# Side-chain variants of a minibinder against molybdopterin-guanine dinucleotide biosynthesis protein B

A site that places hydrophobic helices beside a polar loop poses two problems at once: a binder must cover the nonpolar side chains while leaving the loop's polar groups with hydrogen-bond partners. Such a site, on molybdopterin-guanine dinucleotide biosynthesis protein B from Sporosarcina, was the target of an 81-residue helical minibinder.

Target sequence: MGTVKTLHVVGFKNSGKTTLASHWITVLRRLGMKVAVLKHHGHGGAPELPPAHTDTAQFHEAGAISTVVAGGGMVQLIQQKEHSFQELKALAASADPDVLLIEGYKKEAGDKVVLIRRDEDWAELKSLSGIIKVANTEEIFADIMTLDNWLQEWVQEAMRDETI

Starting binder sequence: SEEEKKEAELRRLIAEFFRRFPESVKIIFMLNYLLNDGDDLDVEGREKLYELIRAMAKAEAPKNGGKAEALAEEIIKFFMQ

Predicted starting complex, target first:
């Protein structure tokens, strides 16, 4: 029914992307929003796989390209498939969230918060499309509440767009 | 590995800090930043964050009987190992 609000958190390694995204999950949840996350795994190789002694690991080792384990209101999905960015967003949105936070994928289209740790970071990142907020790591340490207020305004803007 | 065990324990301690002192937002943010990105700070950068965390925890001590300060110091000492 409603459109999922999507926001990228981008920056170079050590800008604080993961820390800000994790903090904002908490902020959004306190506002009553359901939150999903899509993360670019930037350190090479596959994400961590299930422990080797599990049935899922055995199926994967035998050649399964997709496993789904469901129980207790939780689902774990592991797939060996190239997904487009749009397909990955659809997977993350399948739990019917209000907000999708995307950590990384800076070259993809979409609204972006850019985190700057060093002055030279901006010189390289300023050409990205969709930049709607720029913040530096020192600013976050000093006053995270200003950035949290910006997030709350961003959420409210999308809600106004849905009003007749 | 020993590095994986250290990271797991730090995650547990920081989660405990969040559970017990959820209003200490800046301290929680800085602890998580150290966990996620602290290895790429030099010694001076890490020490500056430790001192900032200590100062904030000390300022909050009347609100929680010094318990947040005690746990934050335990976490900092664990980072320094």
């Amino acid at each position: 029914m409603g459109t999922v609000k999507t926001l990228h958190v981008v920056g170079f390694k050590n800008s604080g992307k993961t820390t800000l995204a994790s903090h904002w999950i908490t902020v959004l949840r306190r506002l009553g929003m359901k939150v999903a996350v899509l993360k670019h795994h930037g350190h090479g190789g596959a994400p961590e796989l299930p422990p080797a002694h599990t049935d899922t690991a055995q199926f994967h080792e035998a050649g399964a390209i997709s496993t789904v384990v469901a129980g207790g209101g939780m689902v774990q999905l592991i797939q060996q498939k190239e997904h487009s960015f749009q397909e990955l967003k659809a997977l993350a949105a399948s739990a019917d969230p209000d907000v999708l936070l995307i950590e990384g994928y800076k070259k993809e289209a979409g609204d972006k918060v850019v985190l700057i740790r060093r002055d030279e970071d901006w010189a390289e990142l300023k050409s990205l499309s969709g930049i709607i907020k720029v913040a530096n790591t020192e600013e976050i340490f000093a006053d995270i509440m200003t950035l949290d207020n910006w997030l709350q305004e961003w959420v409210q803007e999308a809600m106004r767009d849905e009003t007749i | 590995s020993e590095e994986e065990k250290k990271e797991a324990e730090l995650r547990r301690l920081i989660a405990e800090f969040f559970r017990r002192f959820p209003e200490s937002v800046k301290i929680i943010f800085m602890l998580n930043y150290l966990l996620n990105d602290g290895d790429d700070l030099d010694v001076e950068g890490r020490e500056k964050l430790y001192e900032l965390i200590r100062a904030m925890a000390k300022a909050e001590a009347p609100k929680n009987g010094g318990k947040a300060e005690a746990l934050a110091e335990e976490i900092i000492k664990f980072f320094m190992q």

All structures and binding outcomes were computed, not measured in the laboratory. A script chose the substitutions, all in the binder, and each variant was compared with the baseline, the best design up to that point.

## Helix 2 and its neighbour, helix 1

In the starting model, binder helix 2 supplied most of the interface. Its F29 lay among the target's helices, while its Y33, D37 and D40 met the target loop around N14.

Carrying K26H and N32L, the binder was predicted to be far weaker than the baseline. Binder K26 had hydrogen-bonded to the backbone of target A142, whereas binder N32 only grazed target T19. The variant could not be placed reliably on the target. Histidine may have been too short to replace the lysine, but the two effects were not separated.

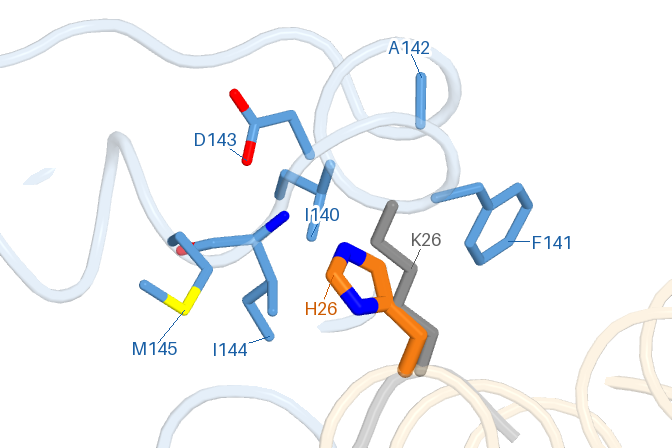
K26H beside target F141, A142 and D143, with the old side chain in gray, the new one in orange and target residues in blue. The close-ups each come from a single predicted structure, whose polar contacts are dashed; the text goes by what most predictions agree on, which may be fewer bonds.

Introduced into the starting binder, Y33S was a large setback for predicted binding. The tyrosine had hydrogen-bonded to the backbone of target N14 and rested against target G16, T137 and F141. With serine, no dependable pose emerged. Serine keeps a hydroxyl but lacks the ring, which probably served both to cover the target and to carry that hydroxyl out to the loop.

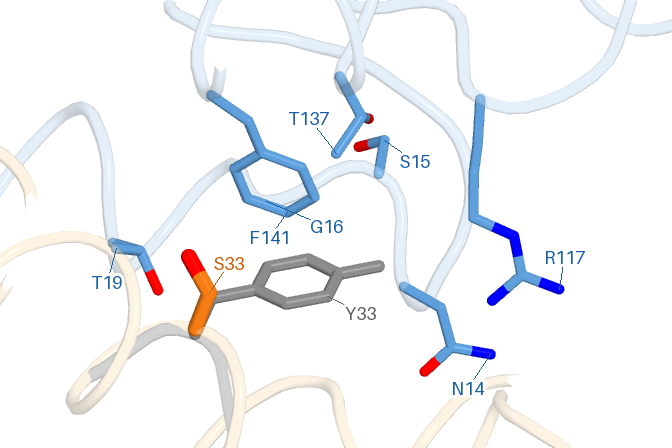
Y33S, laid onto the earlier design's pose, with target N14, G16, T137 and F141.

F29W with D37E greatly weakened modelled binding. Binder F29 had been surrounded by target T19, L20, H23, I140, F141 and I144, and binder D37 had hydrogen-bonded to the backbone of target N14. Both replacements kept the chemical class but added size, so either might have crowded its site. The variant's placement was too uncertain to tell.

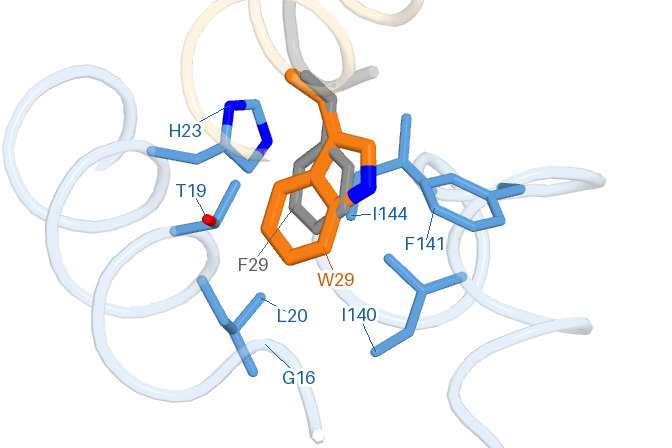
F29W among target T19, L20, H23, I140, F141 and I144.

With V25Q and N36D, computed binding deteriorated sharply versus the baseline. Binder V25 had only brushed target H23 and I144, while binder N36 lay against target T18 and hydrogen-bonded to T19. No trustworthy complex resulted. Aspartate replaces the amide's hydrogen-bond donor with a negative charge, a plausible cost here, although V25Q could also have contributed.

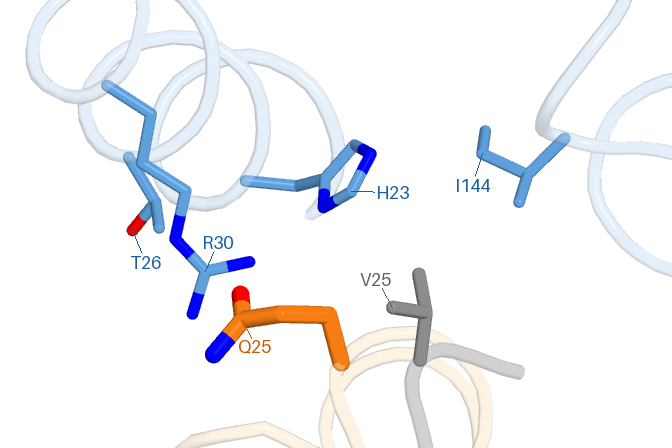
V25Q with target H23, T26, R30 and I144.

Carrying F18I and D37L, the binder was expected to bind much more weakly. F18, on binder helix 1, had leaned on target T26, and binder D37 had engaged target N14. The new contacts could not be established. Leucine resembles aspartate in shape but cannot hydrogen-bond through its side chain, and isoleucine has less reach than phenylalanine, so both were possible causes.

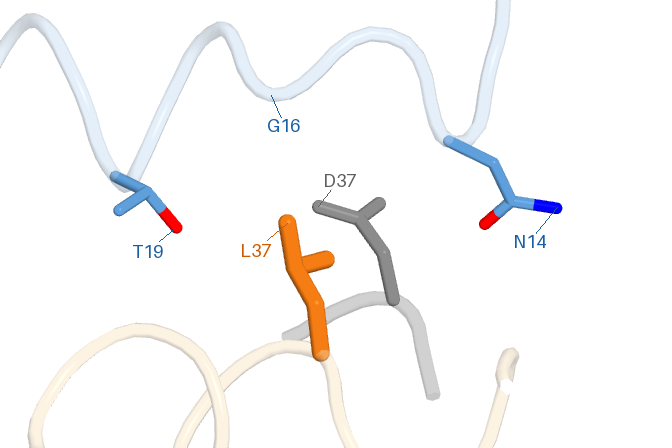
D37L with target N14, G16 and T19.

Introduced at the same positions, F18Y and D37Q were a major setback for predicted binding. These gentler changes kept a ring at the position facing target T26 and a polar group at the one facing target N14, yet they gave no reliable pose either. Preserving general chemical character was apparently insufficient at one or both positions.

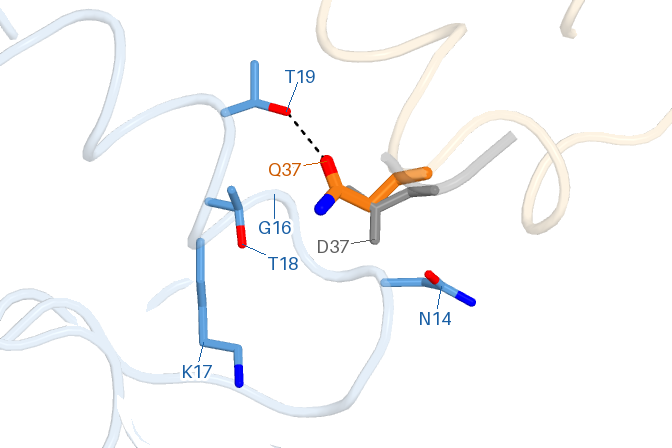
D37Q with target N14, G16, K17, T18 and T19.

N36H alone weakened modelled binding, though less severely than the preceding substitutions. The asparagine had touched target T18 and hydrogen-bonded to T19, and the histidine variant could not be positioned with confidence. Imidazole can also form hydrogen bonds, so the loss suggested that the size or geometry of the amide mattered.

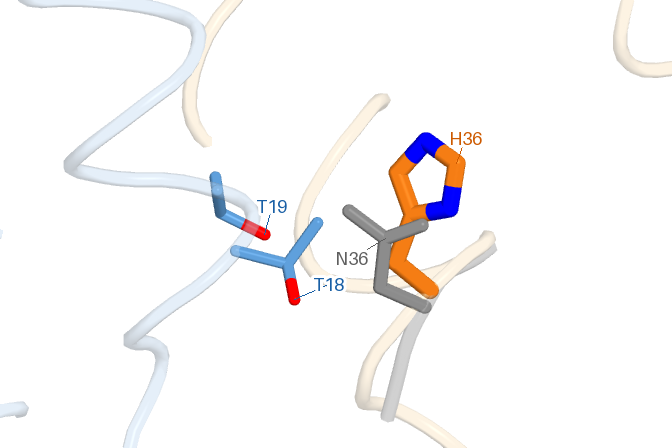
N36H with target T18 and T19.

With F29S and D37Y, computed binding fell far below the baseline. Serine removed the ring that had contacted target L20, I140, F141 and their neighbours, while tyrosine put a bulky group at the position beside target N14. An unfilled hydrophobic site and a crowded loop were both plausible, but no credible pose was available to distinguish them.

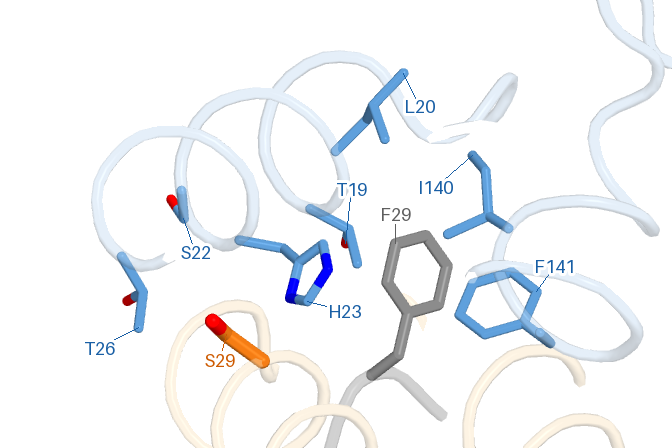
F29S with target T19, L20, H23, I140 and F141.

Carrying F29Y, the binder was predicted to be far stronger than the baseline. The tyrosine met the same target residues as the phenylalanine (T19, L20, H23, I140, F141 and I144), and binder K26 now also rested against target A142. These contacts did not explain so large a gain. The hydroxyl may have suited a partly polar pocket, but no hydrogen bond from it was seen. This variant became the baseline.

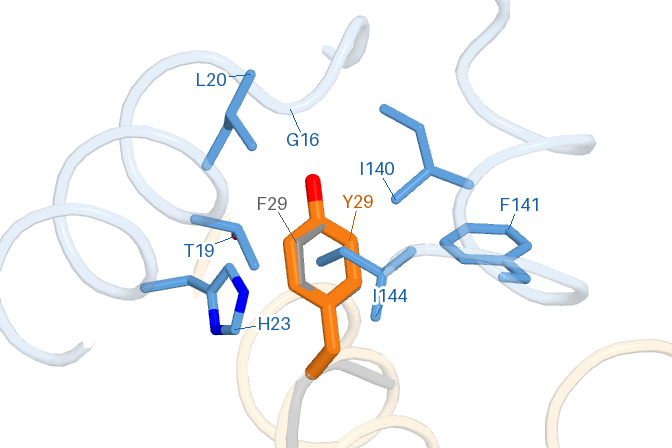
F29Y among target T19, L20, H23, I140, F141 and I144.

## Helix 2 and the target's N14 loop

Introduced into the Y29 baseline, Y33F and L52I were roughly neutral for predicted binding. Binder F33 lost the tyrosine's hydrogen bonds to target R117 and the N14 backbone, but lay against target G16, R117, T137 and F141. Binder I52 lost the leucine's faint contact with target F141.

Elsewhere, binder D37 gained hydrogen bonds to target T19 and the G16 backbone, while binder D40 lost a salt bridge to target K13 and binder K26 its packing against target A142. Gains and losses may have cancelled, and the ring at position 33 seemed more important than its hydroxyl. Neither substitution was retained.

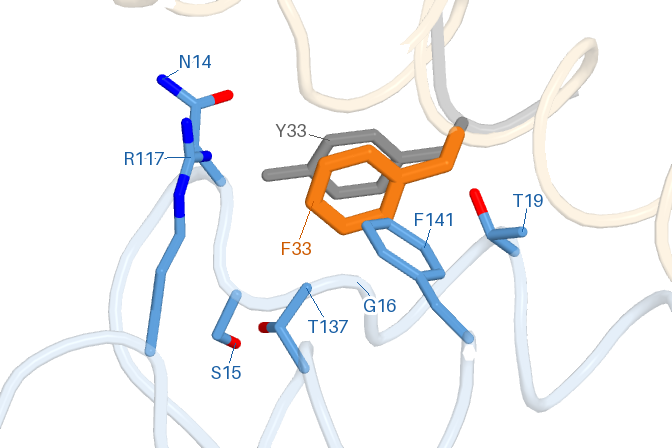
Y33F with target N14, G16, R117, T137 and F141.

Y29F with L41D greatly weakened modelled binding. The restored phenylalanine kept the same target neighbours, while binder D41 lost the leucine's marginal contact with target N14 and R117. The hydrogen bond from binder N36 to target T19 also disappeared, amid other shifts along the loop. The result agreed with the earlier preference for Y29, although the added charge may have had its own cost.

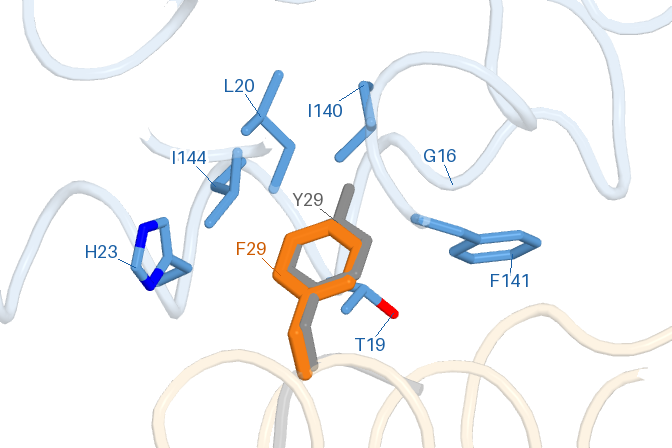
Y29F among target T19, L20, H23, I140, F141 and I144.

With Y33A, computed binding deteriorated steeply versus the baseline. The tyrosine had stretched from target T137 and F141 to the loop at N14 and G16, and the alanine variant had no well-defined pose. Both small replacements at this position fared badly, whereas the variant containing phenylalanine held level, supporting the inference that the site needed the bulk of a ring.

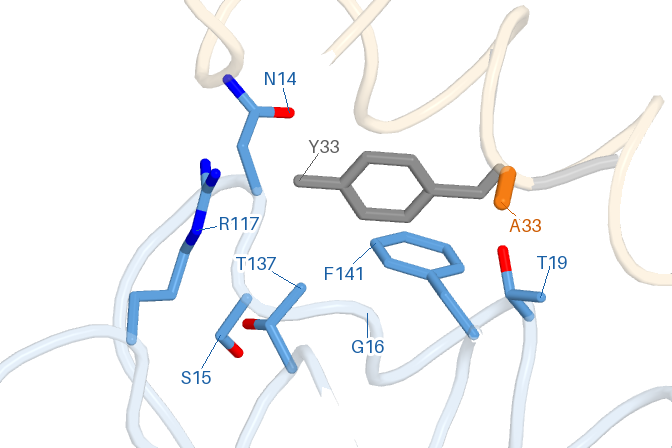
Y33A with target N14, G16, R117, T137 and F141.

Carrying K26R and N36D, the binder was expected to be much weaker than the baseline. Arginine kept the hydrogen bond to the backbone of target A142 but no longer nestled against that residue. Binder D36 lost both the contact with target T18 and the hydrogen bond to T19, and new bonds from binder D37 to target T19 evidently did not compensate. N36D had now appeared in two strongly disfavored variants, which implicated it without isolating it.

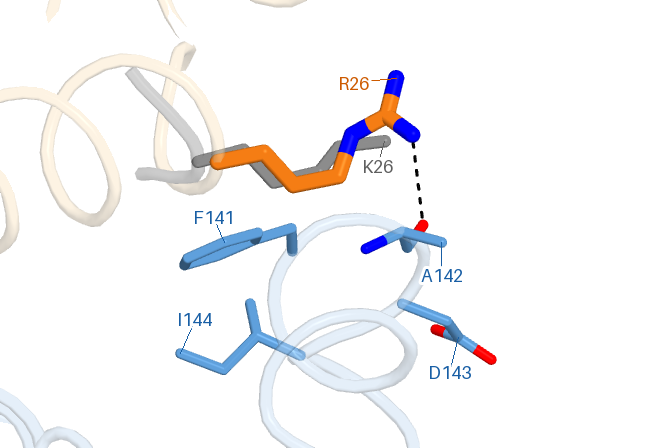
K26R with target F141, A142, D143 and I144.

Introduced alone, D37I was a large setback for predicted binding. In this baseline the aspartate lay against target N14 without its earlier backbone hydrogen bond, yet replacing it left the complex poorly determined. A branched, nonpolar side chain was probably a poor neighbour for the loop's polar groups. Position 37 may therefore have contributed to the earlier paired losses as well.

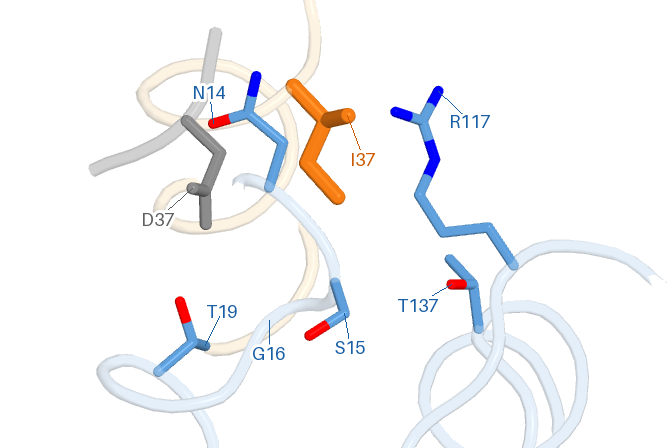
D37I with target N14, S15, G16 and T19.

V25Q with D37N weakened modelled binding. Binder Q25 turned the valine's glancing contact into packing and a hydrogen bond with target H23, and binder N37 stayed against target N14 as the aspartate had. The contacts thus did not account for the decline. Lost charge at position 37 or the cost of desolvating glutamine might have outweighed the added hydrogen bond.

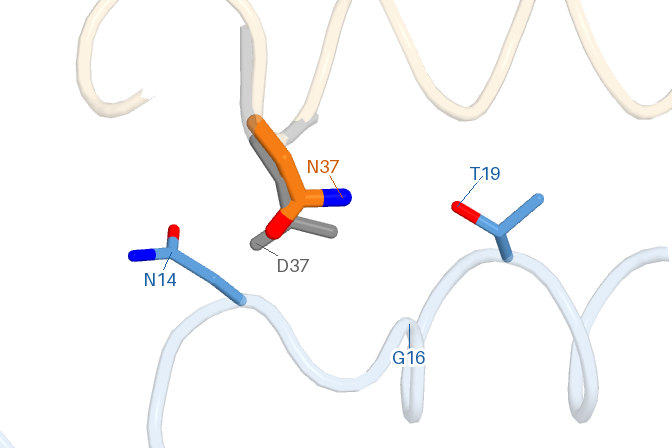
D37N with target N14, G16 and T19.

## Helix 3 and target F141

With L52M and M56Q, computed binding improved over the baseline, which still carried only F29Y. Both original side chains had merely skimmed target F141. Binder M52 now settled against that ring, while Q56 made no lasting target contact. The longer, flexible methionine probably reached a surface that leucine and isoleucine did not cover, although a contribution from M56Q could not be excluded. Both substitutions were carried forward.

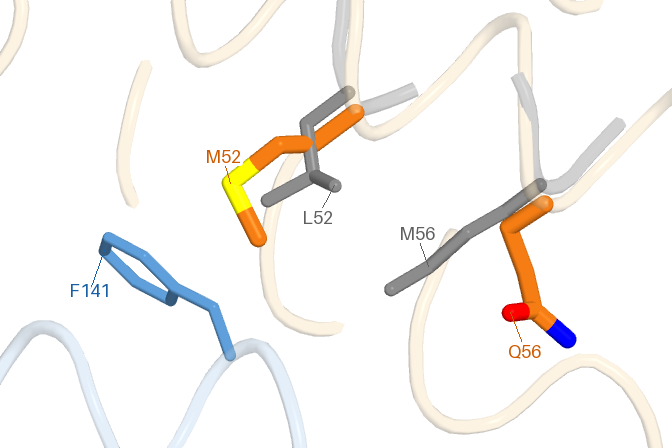
L52M and M56Q with target F141.

Carrying G45F and L49V in addition, the binder was predicted to be stronger than that new baseline. The glycine had made no consistent target contact, whereas binder F45 lay against target R117, E138 and F141. Binder V49 kept the leucine's contact with target F141. Nearby, binder D42 formed a salt bridge with target R117, and binder Y33 and L41 gained contacts with target T19 and N14, respectively. The ring plausibly covered more surface while the smaller valine left it room, but neither was tested alone. Both were retained.

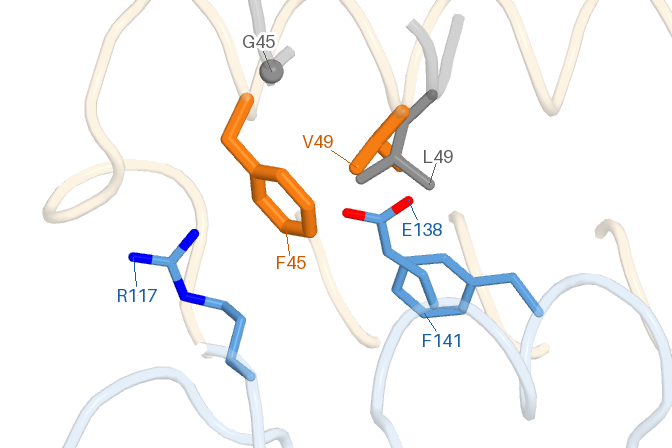
G45F and L49V with target R117, E138 and F141.

## The whole interface

The best design combined F29Y, G45F, L49V, L52M and M56Q. It ranked far above the start in predicted binding, and its interface was modelled with confidence.

Final binder sequence: SEEEKKEAELRRLIAEFFRRFPESVKIIYMLNYLLNDGDDLDVEFREKVYEMIRAQAKAEAPKNGGKAEALAEEIIKFFMQ

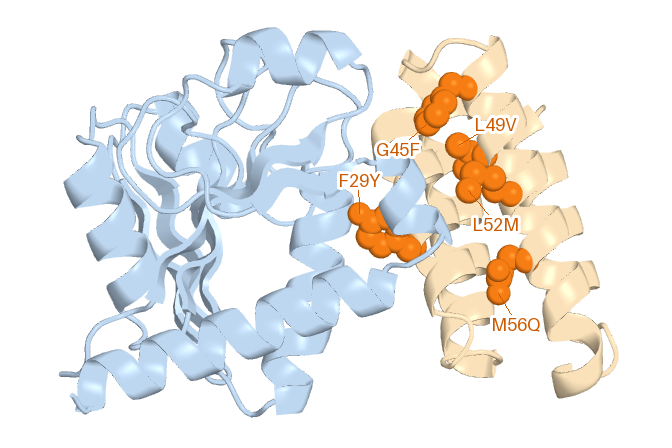
The final complex, with the target in pale blue, the binder in pale orange and side chains that differ from the start as orange spheres.

The predictions favored two aromatic residues at the centre of binder helix 2. Position 29 did best with tyrosine, set among target T19, L20, H23, I140, F141 and I144. Position 33 needed a ring spanning target G16, T137 and F141, with phenylalanine tolerated in one paired variant. Further hydrophobic cover for target F141 was also favored, supplied by binder M30, F45, V49 and M52, although the helix 3 substitutions were assessed only in pairs.

Around this core, the predictions favored compact polar residues near the target loop: asparagine at binder position 36 and aspartate at 37. At the edges, binder K26 hydrogen-bonded to the backbone of target A142, and binder D40, D42 and K48 formed salt bridges with target K13, R117 and E138, respectively, though these charge pairs were not tested directly.

The clearest choices to avoid were serine or alanine at binder position 33, histidine at 36 and isoleucine at 37. Paired variants also argued, less decisively, against tryptophan or serine at 29, aspartate at 36, and the other replacements tried for K26 and D37.